User: The target is a DUF35 domain-containing protein from Desulfobacula.

Target sequence: MTKKKKNLFQMDLIKNKYHIFNPENAKKKGYYPRELLQMIEELPNFEKEFNIEVGEIYTVRAFFAISKPINNEVGYQSGFLDVKLIMNESENFIGEVITELPPMFVLKKGSKIKLKKRDLLYKPNYK

Starting minibinder: DYKELFEKAKKVFKEKDEKGLKELKEWAIKYFEENRFFNPNYTIDEIKMLDQISIVIMNYFQQ

Modelled complex:
Amino acid sequence: MTKKKKNLFQMDLIKNKYHIFNPENAKKKGYYPRELLQMIEELPNFEKEFNIEVGEIYTVRAFFAISKPINNEVGYQSGFLDVKLIMNESENFIGEVITELPPMFVLKKGSKIKLKKRDLLYKPNYK
Amino acid sequence: DYKELFEKAKKVFKEKDEKGLKELKEWAIKYFEENRFFNPNYTIDEIKMLDQISIVIMNYFQQ
Repeated sequence: MTKKKKNLFQMDLIKNKYHIFNPENAKKKGYYPRELLQMIEELPNFEKEFNIEVGEIYTVRAFFAISKPINNEVGYQSGFLDVKLIMNESENFIGEVITELPPMFVLKKGSKIKLKKRDLLYKPNYK
Repeated sequence: DYKELFEKAKKVFKEKDEKGLKELKEWAIKYFEENRFFNPNYTIDEIKMLDQISIVIMNYFQQ
């Protein structure tokens, strides 16, 4: 809604202590300025053509909260997180974190997270 | 600057410049490897643009 003034990204980090970046959701939420949306639309759109398979490893973009909230903002770190798919429930997946993570992050190797198809960016070690 | 990278990518894909495609792939692989380390210097504003370019490039080569 047009009256929303809070940073939705920061709200998610405050609530969940992590955020999985979804490029498609970012477009729908208007996170891209109009100029950048035009530039992105001028690039080719290559759909993900890789098969989504349980037992395979995929890469997602993750943000982790690393501080307590101050004025509705938290400090964070970002990087690529590798997950092994352990369940496929239609368009919802359960991924097991296989990346070793710093102890200050809310997730650790072995943590299970819910993912959407669009959250899966790459296959690591792909060729 | 992501704008220069966007303009290069647009031209390379439009012209199907083989040397340019190799350079974009090398950039995307380097970008991926840099981001395997969690980094406090990347904000969501910075990475959303670079991730979008990286995704376009990597999806092209993963088809």

Reply: Every structure and outcome here is a computed prediction, with nothing measured.

User: What does R36→E do in the binder's second helix?

Reply: R36→E ranks lower than the start. Arginine forms a salt bridge with target D82, whereas glutamate only grazes target S78. Reversing the charge probably costs a useful attraction.

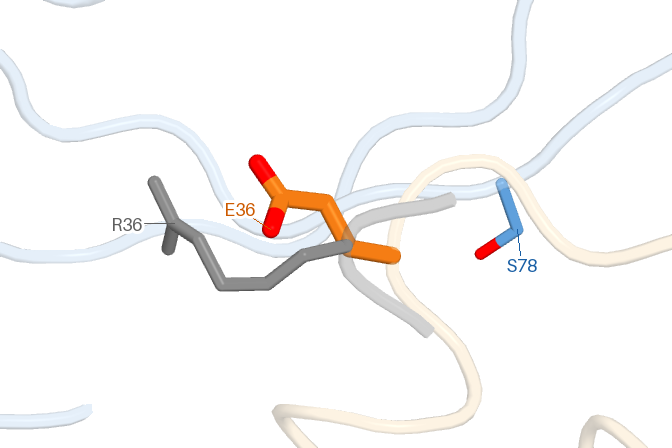
R36→E near target S78, with the old binder overlaid on the new pose, the old side chain gray, the new orange and the target blue. Throughout, dashed lines are the polar contacts of just the one model drawn; only those that persist from model to model count as bonds in the text.

User: And K48→F, in the third helix?

Reply: K48→F ranks higher and becomes the running best. Lysine lies against target F21 and Y32 and hydrogen-bonds to the target's Y31 backbone. Phenylalanine gives up that bond but nestles among target F9, F21, Y31, Y32, L36 and F63, a largely aromatic pocket that likely suits a ring better than a charge.

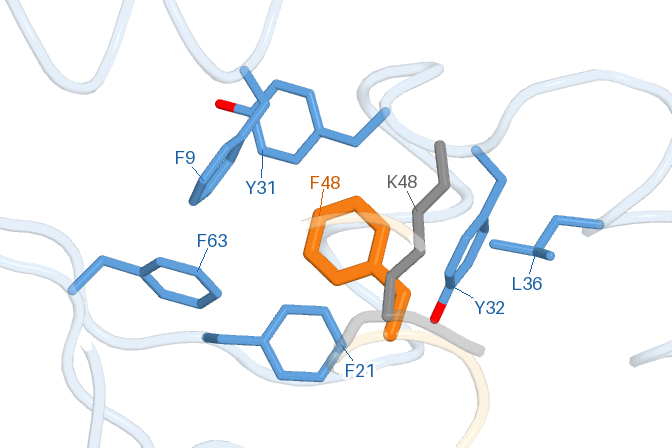
K48→F among target F9, F21, Y31, Y32, L36 and F63.

User: What about I44→D/V56→K in that helix?

Reply: Predicted affinity decreases. Aspartate hydrogen-bonds to target Y76 but loses isoleucine's packing with target F9 and Q10. Lysine leaves valine's spot against target F46 for target I40, L43 and nearby hydrogen bonds. Either new charge may be a poor substitute for nonpolar packing.

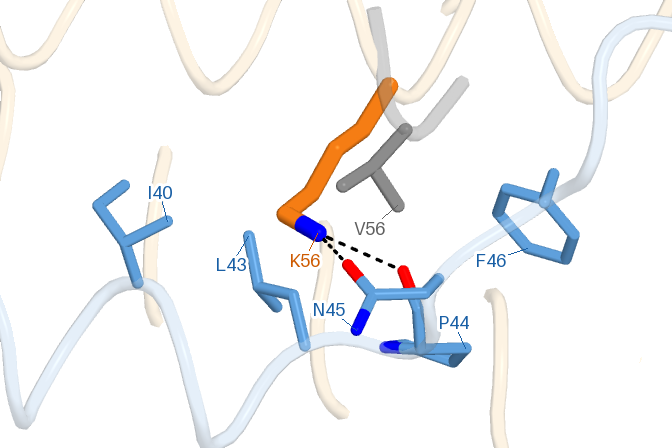
V56→K with target I40, L43, P44, N45 and F46.

User: How does F32→D/N35→S fare in the second helix?

Reply: It is computed to be favorable, and both substitutions join K48→F in the running best. Aspartate loses phenylalanine's contact with target T59, stays against target F80 and Y122, and adds a hydrogen bond to that tyrosine. Serine preserves asparagine's hydrogen bonds to target R61 and the F80 backbone. The added bond may help, though neither substitution is tested alone.

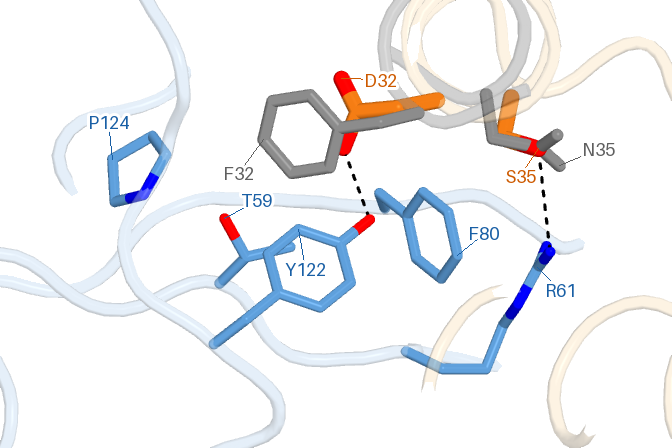
F32→D/N35→S with target T59, R61, F80, Y122 and P124.

User: And A9→M, in the first helix?

Reply: A9→M ranks about level with the running best and is not kept. Methionine rests on target L43, which alanine only brushes, but the extra contact brings no evident benefit.

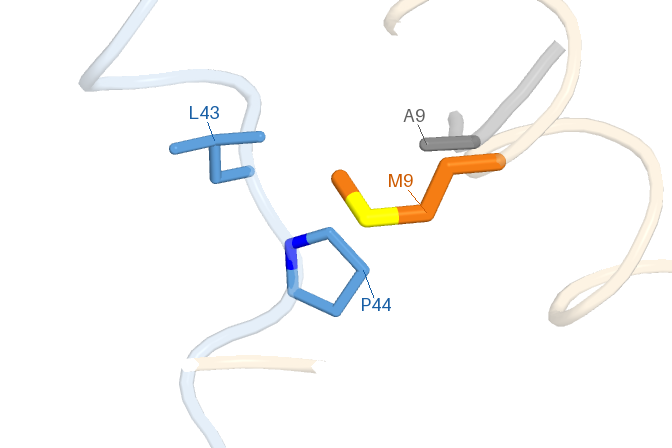
A9→M beside target L43 and P44.

User: What about F6→W/I29→V?

Reply: Predicted affinity holds steady. In the first helix, tryptophan keeps phenylalanine's contacts with target M39, E42 and L43 and adds a hydrogen bond to the M39 backbone. Binder position 29, in the second helix, hardly reaches the target either way.

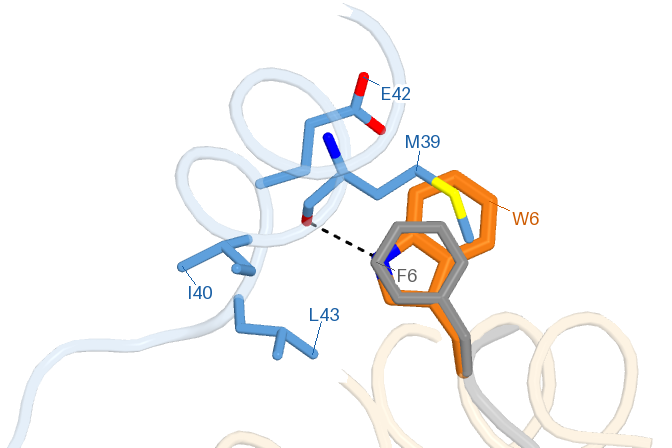
F6→W with target M39, I40, E42 and L43.

User: What happens with R36→Y/Q52→I?

Reply: This variant ranks far lower. Tyrosine meets target G79, L101 and F105, abandoning arginine's bonds to target D82 and T59. In the third helix, isoleucine trades glutamine's contacts with target P23, I40 and L43 for F21, L36 and M39. The lost salt bridge is a plausible cause, but either substitution could contribute.

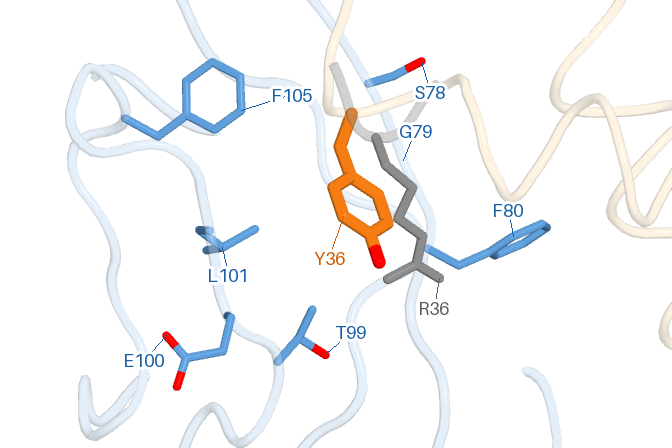
R36→Y near target S78, G79, F80, L101 and F105, with the old binder overlaid on the new pose.

User: And S35→N/D45→E?

Reply: The pair is computed to be neutral. Asparagine makes the same hydrogen bonds as serine, while glutamate in the third helix keeps target L36 and loses P33. Since restoring asparagine seems to cost little, F32→D is the likelier source of the earlier gain.

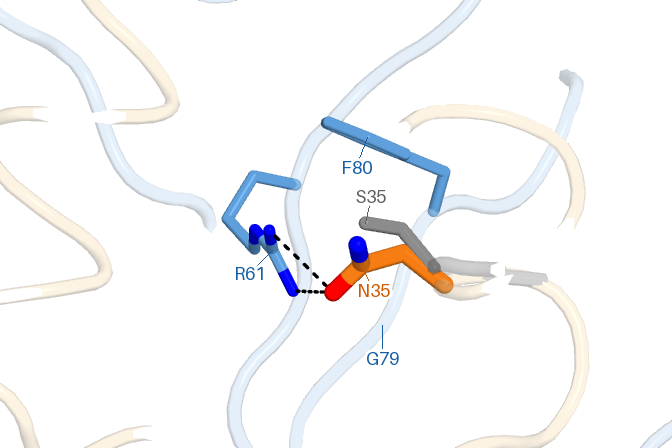
S35→N beside target R61, G79 and F80.

User: How does R36→L/M49→G compare?

Reply: It is computed to be unfavorable. Leucine touches target G79 but cannot replace arginine's salt bridge, and glycine removes methionine's packing against target M39 and I40. Glycine may also loosen the third helix, so both substitutions are suspects.

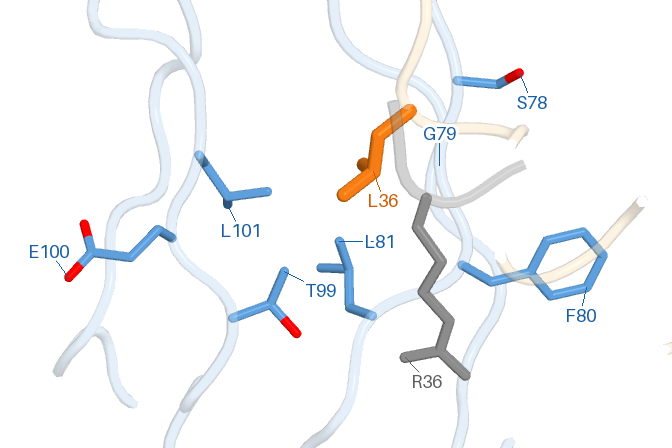
R36→L with target S78, G79, F80 and L101.

User: What about Q52→F alone?

Reply: Q52→F leaves the ranking about where it was. Phenylalanine meets the same target P23, I40 and L43 as glutamine, so this nonpolar patch appears to accept a ring without rewarding it.

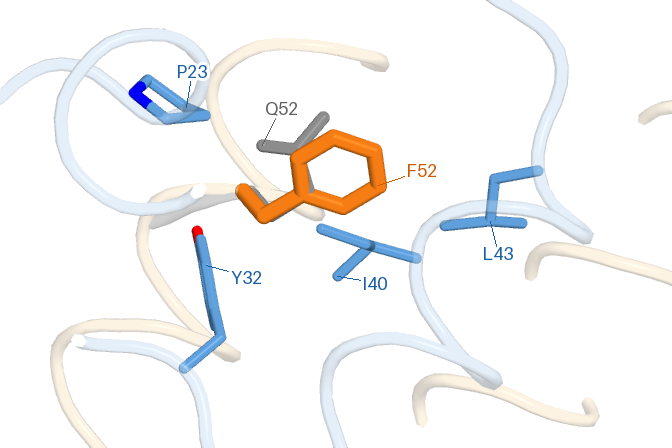
Q52→F among target P23, Y32, I40 and L43.

User: And F38→T/I47→V?

Reply: Predicted affinity is essentially unchanged. In the binder's loop, F38 covers a target patch including F64, S78, G79, L101 and F105. Threonine makes no lasting contact, but binder F37 moves onto part of the patch, perhaps compensating. In the third helix, valine keeps target F63 and loses R61.

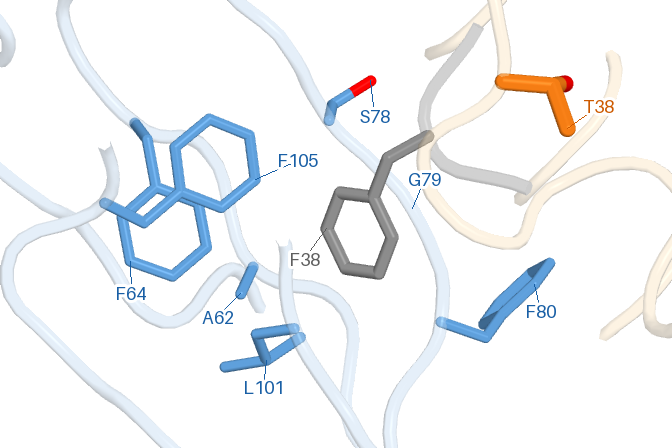
F38→T with target F64, S78, G79, F80, L101 and F105.

User: What does F38→L do?

Reply: F38→L ranks about even with the running best. Leucine also lets go of the patch, and binder F37 again settles against target F64, S78 and G79, suggesting an adaptable loop.

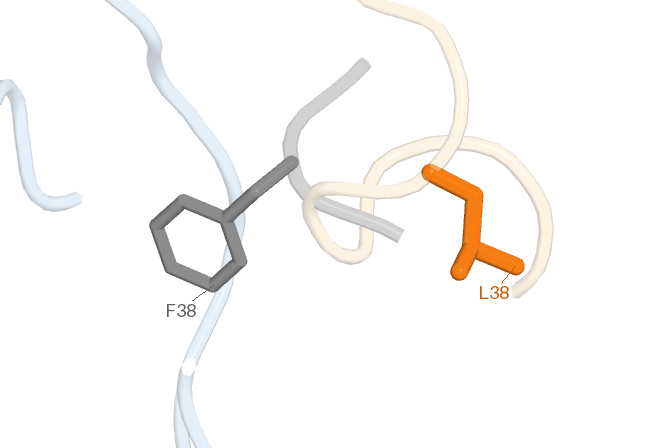
F38→L, with the old binder overlaid on the new pose and no target residue near enough to draw.

User: How about Y31→V/N39→T?

Reply: Predicted affinity decreases sharply. Binder Y31, in the second helix, hydrogen-bonds to target R61 and leans on target F80, and valine does neither. In the loop, threonine loses only asparagine's faint touch on target Q77 and S78. The tyrosine therefore looks like the greater loss, although its effect is not isolated.

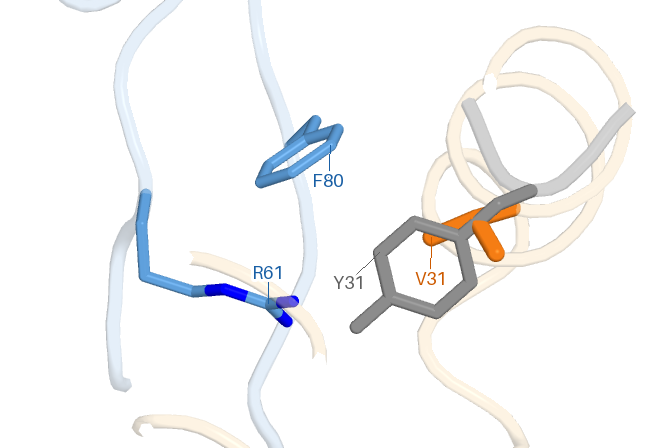
Y31→V beside target R61 and F80.

User: And F38→Y/S54→P?

Reply: The ranking stays about the same. Tyrosine leaves phenylalanine's patch for target P102, while binder F37 reaches target F64. Proline presses on target Y122, which serine only skims. Proline often disrupts helices, and the contacts do not explain why the third helix tolerates it.

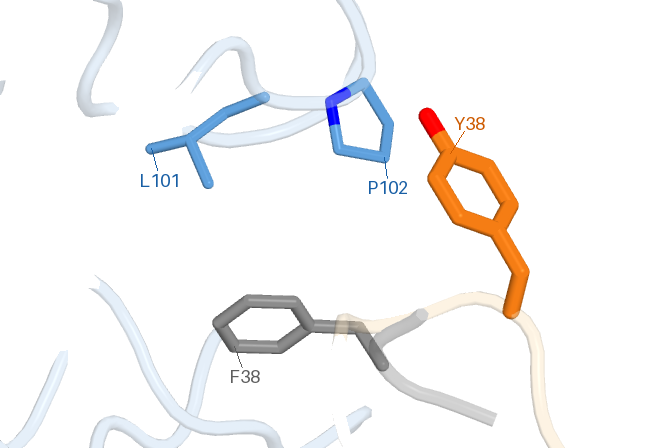
F38→Y near target L101 and P102, with the old binder overlaid on the new pose.

User: What comes of K10→M/N39→D?

Reply: This variant is computed to be neutral. In the first helix, methionine exchanges lysine's salt bridge to target E42 for packing against E42 and L43, while aspartate stays clear of the target. That salt bridge seems replaceable.

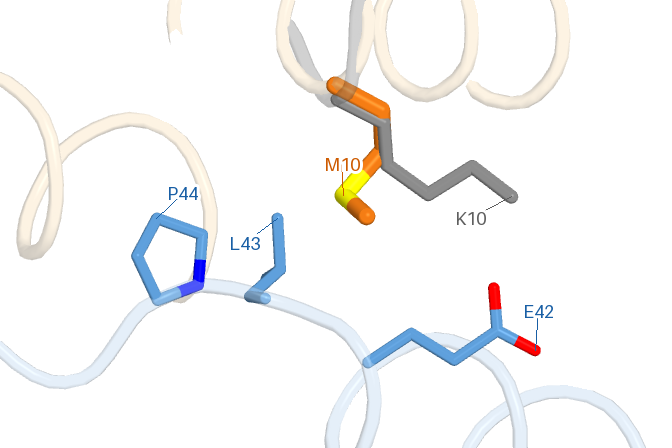
K10→M with target E42, L43 and P44.

User: And F6→L/N39→D?

Reply: Predicted affinity scarcely moves. Leucine retains target M39 and L43 while losing E42, and aspartate again has no stable partner. This tolerance at binder position 39 supports Y31→V as the likelier cause of the earlier drop.

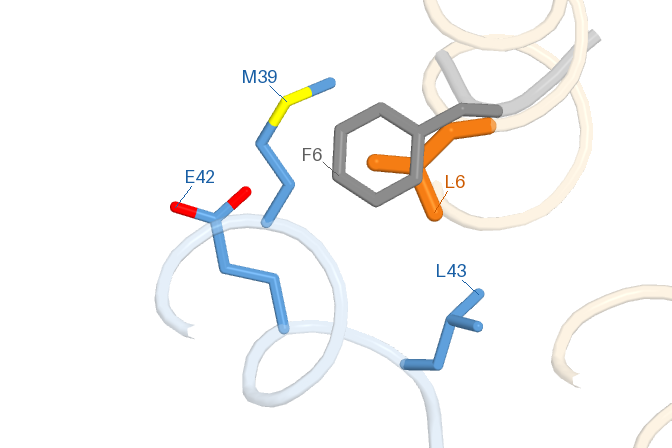
F6→L beside target M39, E42 and L43.

User: What about F38→P?

Reply: F38→P ranks roughly level too. Proline gives up phenylalanine's contacts, and binder F37 picks up target F64 and Q77, which may again offset the loss.

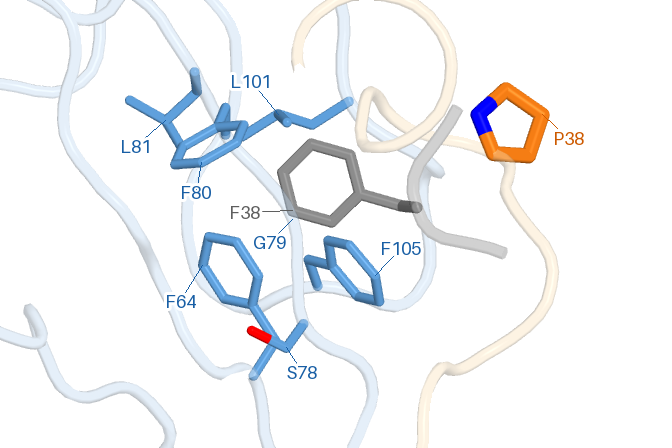
F38→P with target F64, S78, G79, F80, L101 and F105.

User: Which design ranks highest overall?

Reply: The one carrying F32→D/N35→S/K48→F ranks far higher than the start, and its interface is predicted with confidence.

Final sequence: DYKELFEKAKKVFKEKDEKGLKELKEWAIKYDEESRFFNPNYTIDEIFMLDQISIVIMNYFQQ

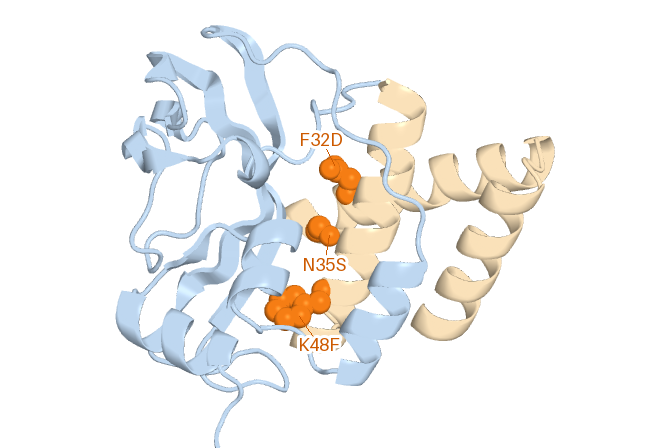
The final complex, with the target pale blue, the binder pale orange and the F32→D/N35→S/K48→F side chains as orange spheres.

User: What does this target want from a binder?

Reply: The predictions favor phenylalanine at binder position 48, in the pocket of target F9, F21, Y31 and Y32, and arginine at 36, paired with target D82. Less directly, paired substitutions support tyrosine at binder position 31 against target R61 and F80, aspartate at 32 bonding to target Y122, and nonpolar side chains at binder positions 44, 49 and 56. Serine or asparagine serves at 35.

Binder positions 6, 9 and 10 accept the nonpolar alternatives tried, and 38 varies freely, perhaps because binder F37 can stand in. The predictions argue against replacing binder R36 and, more tentatively, against shrinking binder Y31, charging 44 and 56, or placing glycine at 49.